# Minibinder design against the molybdopterin synthase catalytic subunit

Target, the molybdopterin synthase catalytic subunit: MTDNGEGPLDLIKLTHDKLSVDAVSDSVTCPSCGAISLFIGTTRDNFEGKKVVLLEYEAYIPMAEMEFKKICNDIRVRWPAVRYICIQHRLGVVPVTEASVIVGISSPHRGDCMEAVTYCINTLKAKVPIWKKEIYDTEESCWKENKECLWAGKQDGTKKC

Starting binder: SNRRGNRVLDDRELIEAERRILMTYDRGEKAKAKDLVEDLSDEDLQRILDKFPDFIDIVEDLQ

Predicted complex (target, then binder):
């Protein structure tokens, strides 16, 4: 009735361009929503005791877009009150401190969007074919899956070995 | 035959293999991508399929 948001509810973008937090936030803004949750993944200057100079991202785009769509569908099943979902992932070189991924989700109240963002980032890191190469100041590098490797060496009640 | 190899890849090696296969396929180099898939052990192929279930469509297209 007053919802003039006729554009797509799920906004997915893989791009070599620098990501904008404000653009993502604006894309999920909704008059009937009192909450937006954002996750911003940035490049740290360290990994496993090595100094990271930059990250380089590569993706198999057809499958990555399909997996992002599946994630959005799963979110809407689990949190039916979620309104807009925006997922943007940068490809190519991402310097230290810059964002490689921004997830934005809006909902009427904060619980749904906060939980949905957490689910989104965890799931995309587990399932989406995006790889990162960490470039160190020692010229060592290797391609890695875009997932959180920190749990692999630590014990957590929910972690599998 | 043993062209699939008997050695199970460690995690870093598997990630490089899956990246190489998918990016080679994306470039349209099907013959090369097929060779890369055939170099995988059955176990490593299944590990990739577990991660990316839609990978089966690529394997089938390469046959």

Every structure and every verdict on binding here came from computation, not from experiment.

## Helix 1 and the loop at position 52

Round 1 made the binder mutation L22F, which was predicted to boost binding. In helix 1, L22 had rested against the target's Y60 and W131. Phenylalanine kept both and also reached target M63, although binder M23 lost touch with Y60. The larger ring probably filled this hydrophobic patch better, and the variant became the incumbent, the best design so far.

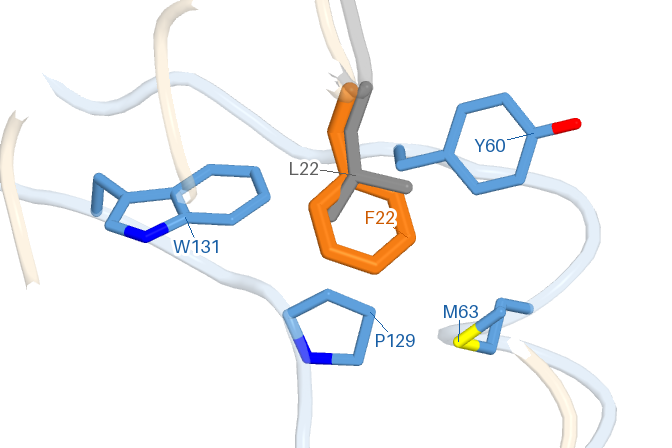
L22F beside target Y60, M63, P129 and W131, with the old side chain in gray, the new one in orange and target residues in blue. Each close-up shows one of several predicted models, with close polar atoms joined by dashes; only those that persist from model to model count as bonds in the text.

Round 2 paired R12M with F52N and came out far behind in the prediction. Binder R12 had formed a salt bridge with target E48, while F52, in a loop, had lain against target M63, K127 and P129. With the charge and the ring both gone, the binder could not be placed reliably, and either loss may have been responsible.

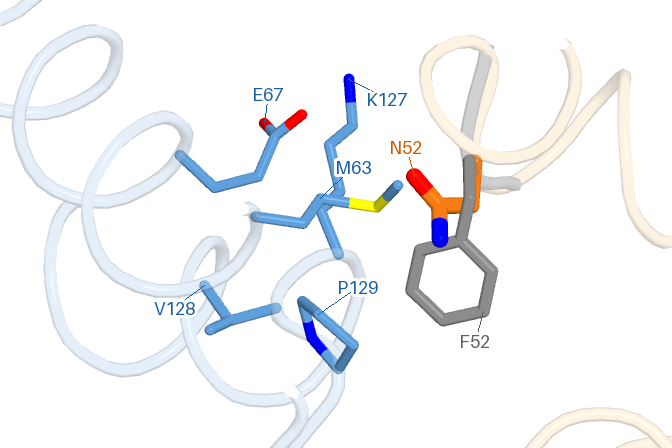
F52N, overlaid on the earlier design's pose, with target M63, E67, K127, V128 and P129.

In round 3, R12H and F22V made predicted affinity fall steeply. No dependable binding mode emerged. Histidine is a poor substitute for arginine in a salt bridge to target E48, and valine is probably too short to span target Y60, M63 and W131, but this round could not separate the effects.

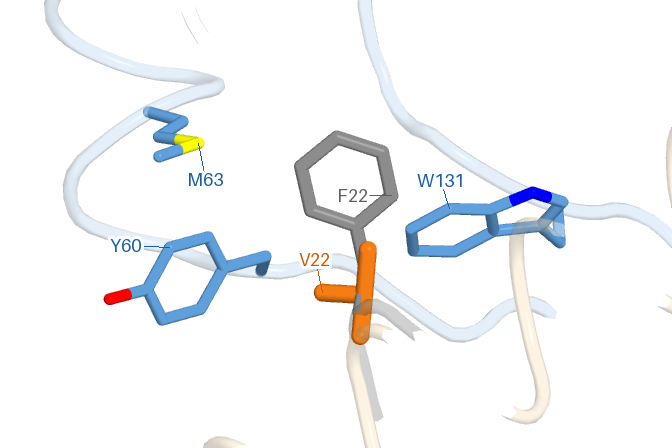
F22V with target Y60, M63 and W131.

## Helices 2 and 4 and the surface around target Y60 and M63

Round 4 combined D39Q with D54G and was superior by the score. Binder position 39, in helix 2, had no lasting contact with the target before or after. D54, in helix 4, had touched target M66 and formed a salt bridge with K70, but also sat near the like charge of E67. Glycine only grazed target M63, and binder M23 lost its contact with target W131. Relief of charge repulsion may have outweighed these losses, though neither mutation was tested alone. Both were carried forward.

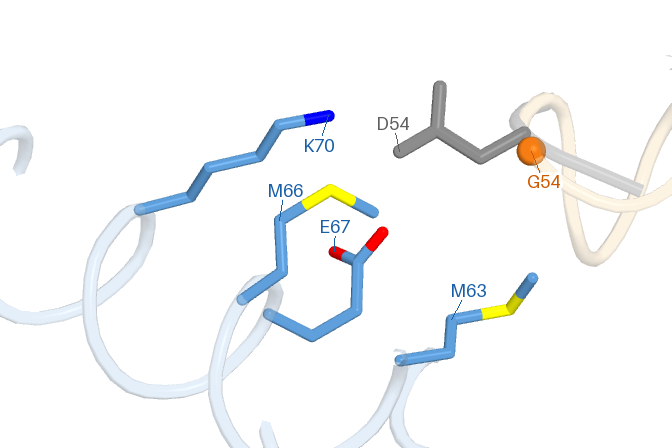
D54G with target M63, M66, E67 and K70.

Round 5 tried F22L with F52L, a pair predicted to diminish binding. L22 kept target Y60 and W131 but gave up M63, while L52 met target M63 and P129 as phenylalanine had. The binder shifted, bringing its M23 onto target Y60 and W131 and taking its Y25 off Y60. The result agreed with round 1, although F52L may also have contributed.

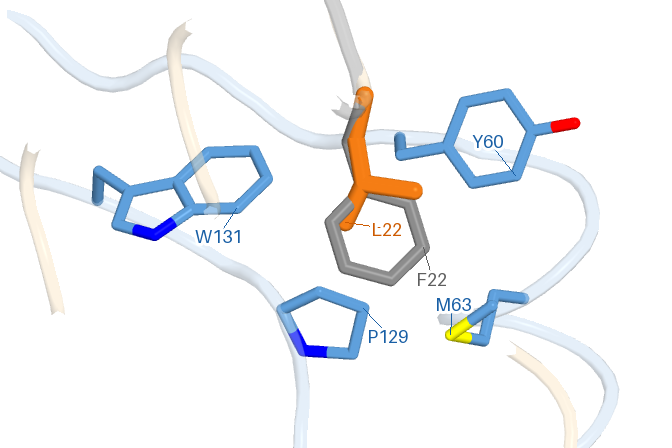
F22L, with the old binder overlaid on the new pose, near target Y60, M63, P129 and W131.

D26L, in round 6, was inferior by the score. Binder D26, in helix 1, had leaned on target Y60, and leucine retained that contact while adding target P62. The contacts therefore did not explain the decline, and touching more of the target was no guarantee of a better prediction.

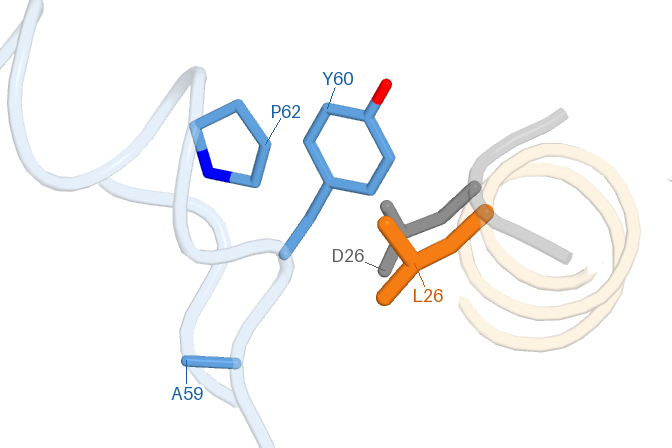
D26L with target A59, Y60 and P62.

Round 7 introduced G54V, and predicted affinity fell sharply. Valine settled against target M63, which glycine had only brushed, while binder F22 lost M63 and binder F52 picked up target W131 and E145. A branched hydrophobic side chain here may have competed with F22 for M63, unlike the original aspartate, which had faced target M66, E67 and K70.

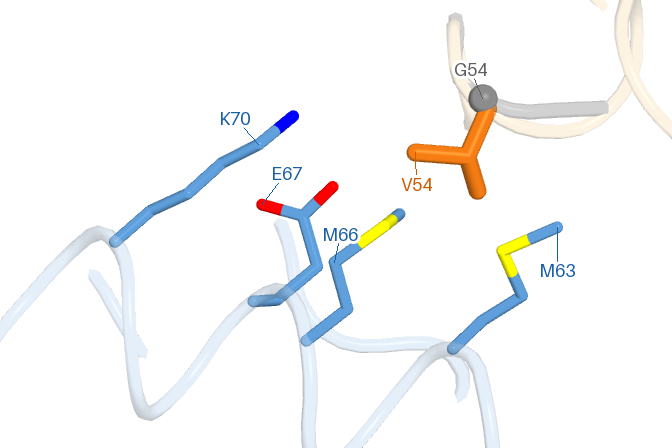
G54V, with the old binder overlaid on the new pose, near target M63, M66, E67 and K70.

In round 8, F55Y was predicted to be very harmful. Either ring at this helix 4 position made only glancing contact with target M63, so the interface offered no clear reason. The added hydroxyl may have been hard to accommodate within the binder's own packing.

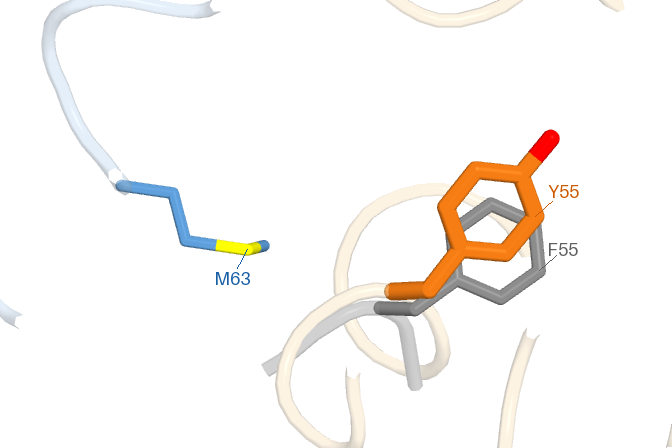
F55Y with target M63.

## The binder face over target E58, Y60, P129 and W131

Round 9 brought R19Y and F52Y together and came out behind in the prediction. Binder R19, in helix 1, had formed a salt bridge with target E58 and lain against W131. Y19 touched both but offered E58 a hydrogen bond in place of the charge pair. In the binder's loop, Y52 kept target M63 and P129 and added K127. Losing the salt bridge was a plausible cost, though it was not isolated.

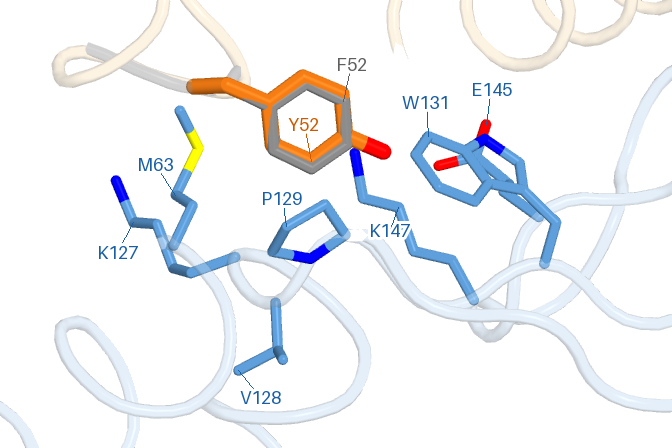
F52Y, with the old binder overlaid on the new pose, among target M63, K127, V128, P129, W131, E145 and K147.

F22L and M23E, in round 10, were predicted to diminish binding greatly. In the incumbent, F22 had covered target Y60, M63 and W131, and M23 had touched target A59; the variant had no trustworthy docked position. Leucine at 22 had allowed one before, which cast suspicion on M23E or on the combination. A new negative charge near target E58 could have been unfavorable.

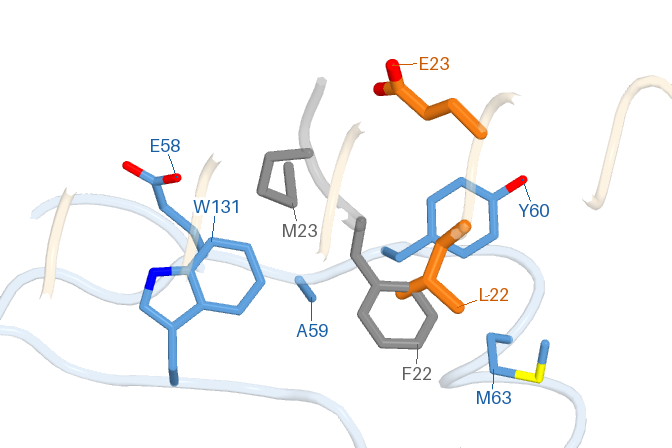
F22L and M23E with target E58, A59, Y60, M63 and W131.

Round 11 tested Y25I with F52W and was far inferior by the score. Binder Y25 had pressed against target Y60, which isoleucine hardly reached. W52 kept target M63 and P129 and added a hydrogen bond to the K127 backbone. Elsewhere, binder E18 lost both its hydrogen bond and its packing with target W131, and binder I58 lost target Y60. The new bond apparently did not repay the disruption around those aromatic rings.

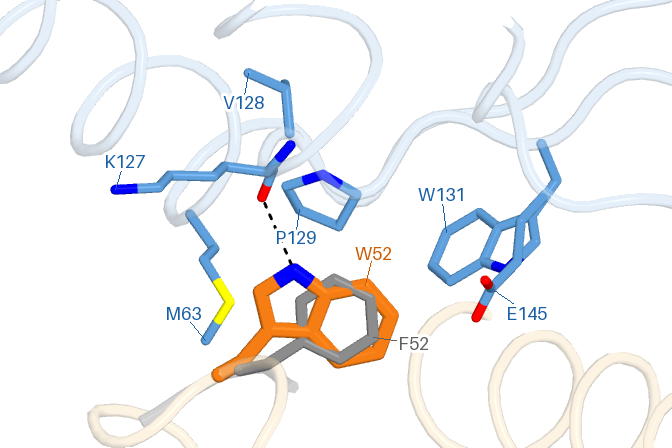
F52W, with the old binder overlaid on the new pose, among target M63, K127, V128, P129, W131 and E145.

Round 12 made F22V alone, and predicted affinity plunged. Where phenylalanine had bridged target Y60, M63 and W131, valine left the binder without a credible placement. This mutation could thus have accounted for round 3 by itself. The order of phenylalanine, then leucine, then valine suggested that position 22 needed hydrophobic reach, with valine's poor fit to helices perhaps adding to the penalty.

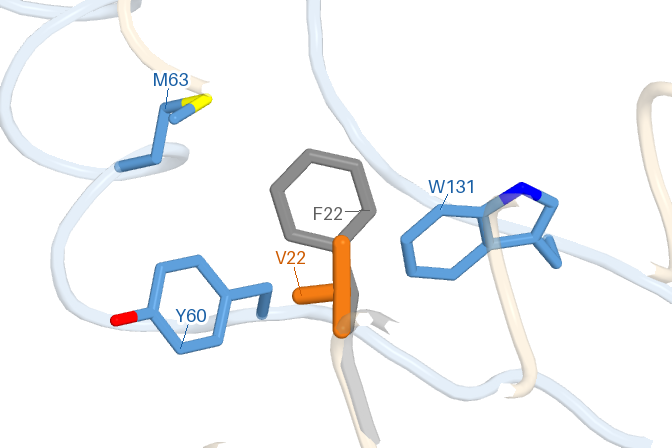
F22V, overlaid on the earlier design's pose, with target Y60, M63 and W131.

In round 13, R19F with F22M came out far behind in the prediction. The pair removed the binder's charge partner for target E58 and replaced the ring over target Y60, M63 and W131 with a flexible chain. The modelled complex was too uncertain to interpret, so hydrophobic character at both positions was evidently not enough.

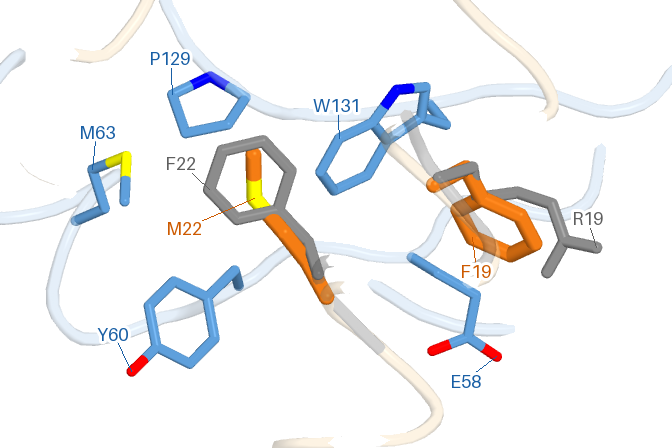
R19F and F22M with target E58, Y60, M63, P129 and W131.

The round 14 mutations, R19V and F55M, were predicted to be severely harmful, and no reliable arrangement of the chains was found. Valine could not reproduce R19's salt bridge to target E58 and probably offered less surface to W131. Binder F55 had only skimmed target M63, but round 8 had shown that position to be sensitive, so either mutation could have mattered.

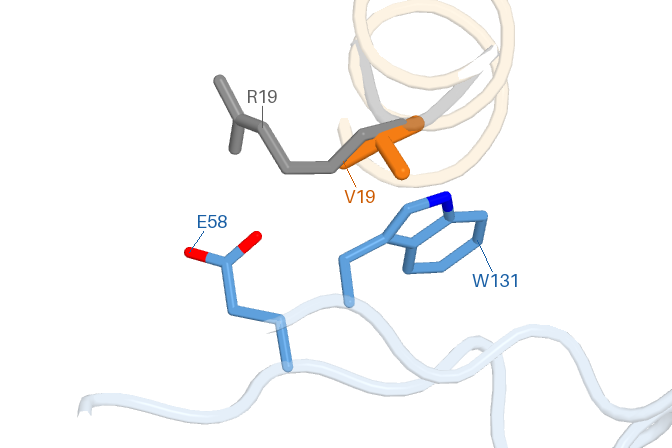
R19V, overlaid on the earlier design's pose, with target E58 and W131.

With F22R and I58Q in round 15, predicted affinity fell a long way. Binder F22 and I58, the latter in helix 4, had both set nonpolar surface against target Y60, with F22 also covering M63 and W131. The variant's position on the target was unresolved, perhaps because charged and polar groups suited this patch poorly.

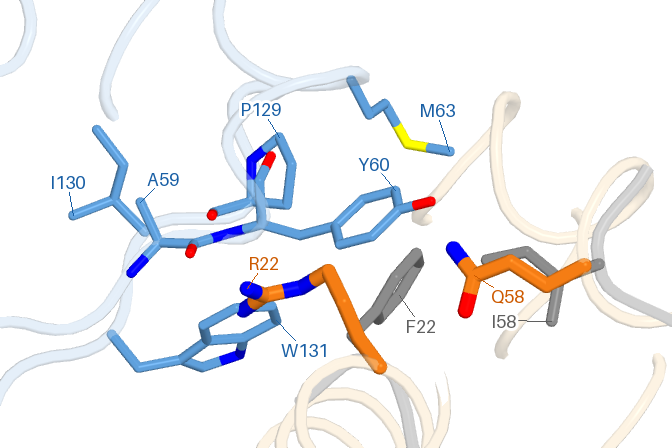
F22R and I58Q, overlaid on the earlier design's pose, with target A59, Y60, M63, P129, I130 and W131.

## Binder positions 15, 26 and 52 around the central patch

Round 16 joined I15T to F52L and was much inferior by the score. At helix 1 position 15, threonine made the same faint contact with target W131 as isoleucine. The binder shifted, and L52 kept target P129 but exchanged M63 for K127. As in round 5, F52L accompanied a changed pose, hinting that the ring helped seat the loop, although it was never mutated alone.

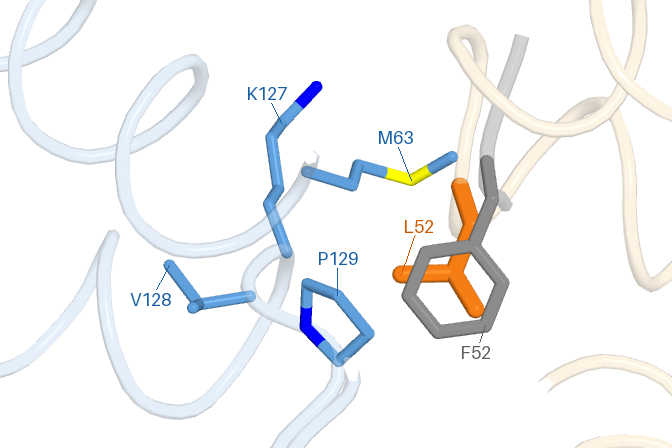
F52L with target M63, K127, V128 and P129.

In round 17, I15Y made predicted affinity rise. Isoleucine had scarcely reached target W131, whereas tyrosine lay against it and hydrogen-bonded to the backbone of target K132. Binder M23 also gained target E58 and W131, and binder D50 formed a backbone hydrogen bond with target K127. A long aromatic side chain with a polar tip seemed well matched to a strand offering both a tryptophan and accessible backbone. This variant became the incumbent.

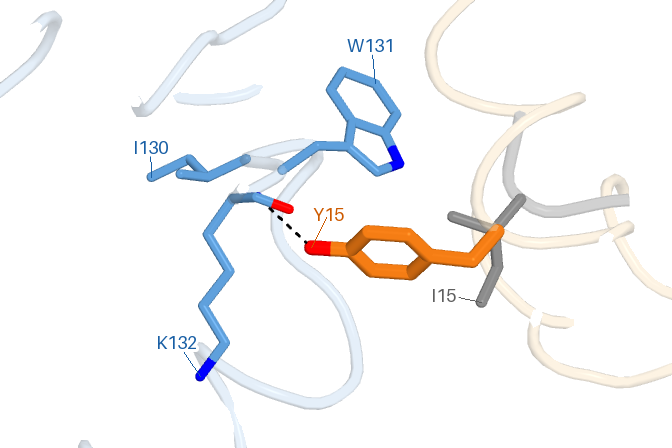
I15Y with target I130, W131 and K132.

Round 18 tried D26N, which was predicted to be harmful. Asparagine touched target Y60 just as aspartate had, leaving no explanation in the contacts. Since leucine had also fallen behind here, the negative charge may have mattered, either to the binder's own structure or through longer-range electrostatics.

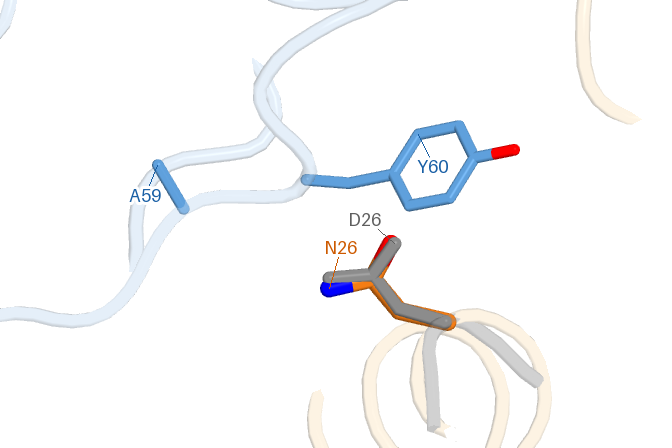
D26N with target A59 and Y60.

## The interface as a whole

The best design was the round 17 incumbent, which carried I15Y, L22F, D39Q and D54G. It came out far ahead of the starting binder in the prediction, and its interface was modelled with confidence.

Final binder: SNRRGNRVLDDRELYEAERRIFMTYDRGEKAKAKDLVEQLSDEDLQRILDKFPGFIDIVEDLQ

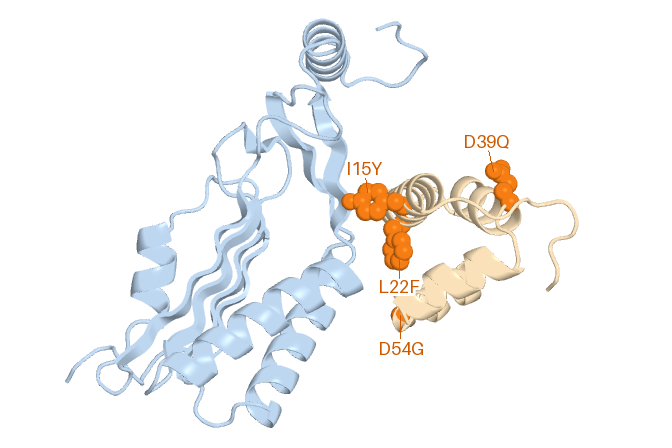
The whole final complex, with the target in pale blue, the binder in pale orange and side chains that differ from the start as orange spheres.

The predictions favored a binder that covered the target's Y60, M63, P129 and W131 with aromatic and hydrophobic side chains and placed polar partners around them. On the binder, the clearest evidence supported phenylalanine at 22, spanning that patch, and tyrosine at 15, reaching target W131 and the K132 backbone. Arginine at 19 for target E58 and phenylalanine at 52 for target P129 also appeared preferable, though they were only changed alongside other positions. The same caution applied to binder M23, beside target A59 and W131, and to binder Y25 and I58, against target Y60. Binder E18 and D50 supplied hydrogen bonds but were never varied.

The predictions also preferred aspartate at binder position 26, phenylalanine at 55 and glycine over valine at 54. They argued against shrinking position 22, removing the charge at 19 or 26, and putting polar side chains in place of the hydrophobic ones at the center. Extra contacts at the margin were not favored when they came with the loss of contacts on target Y60, M63 or W131.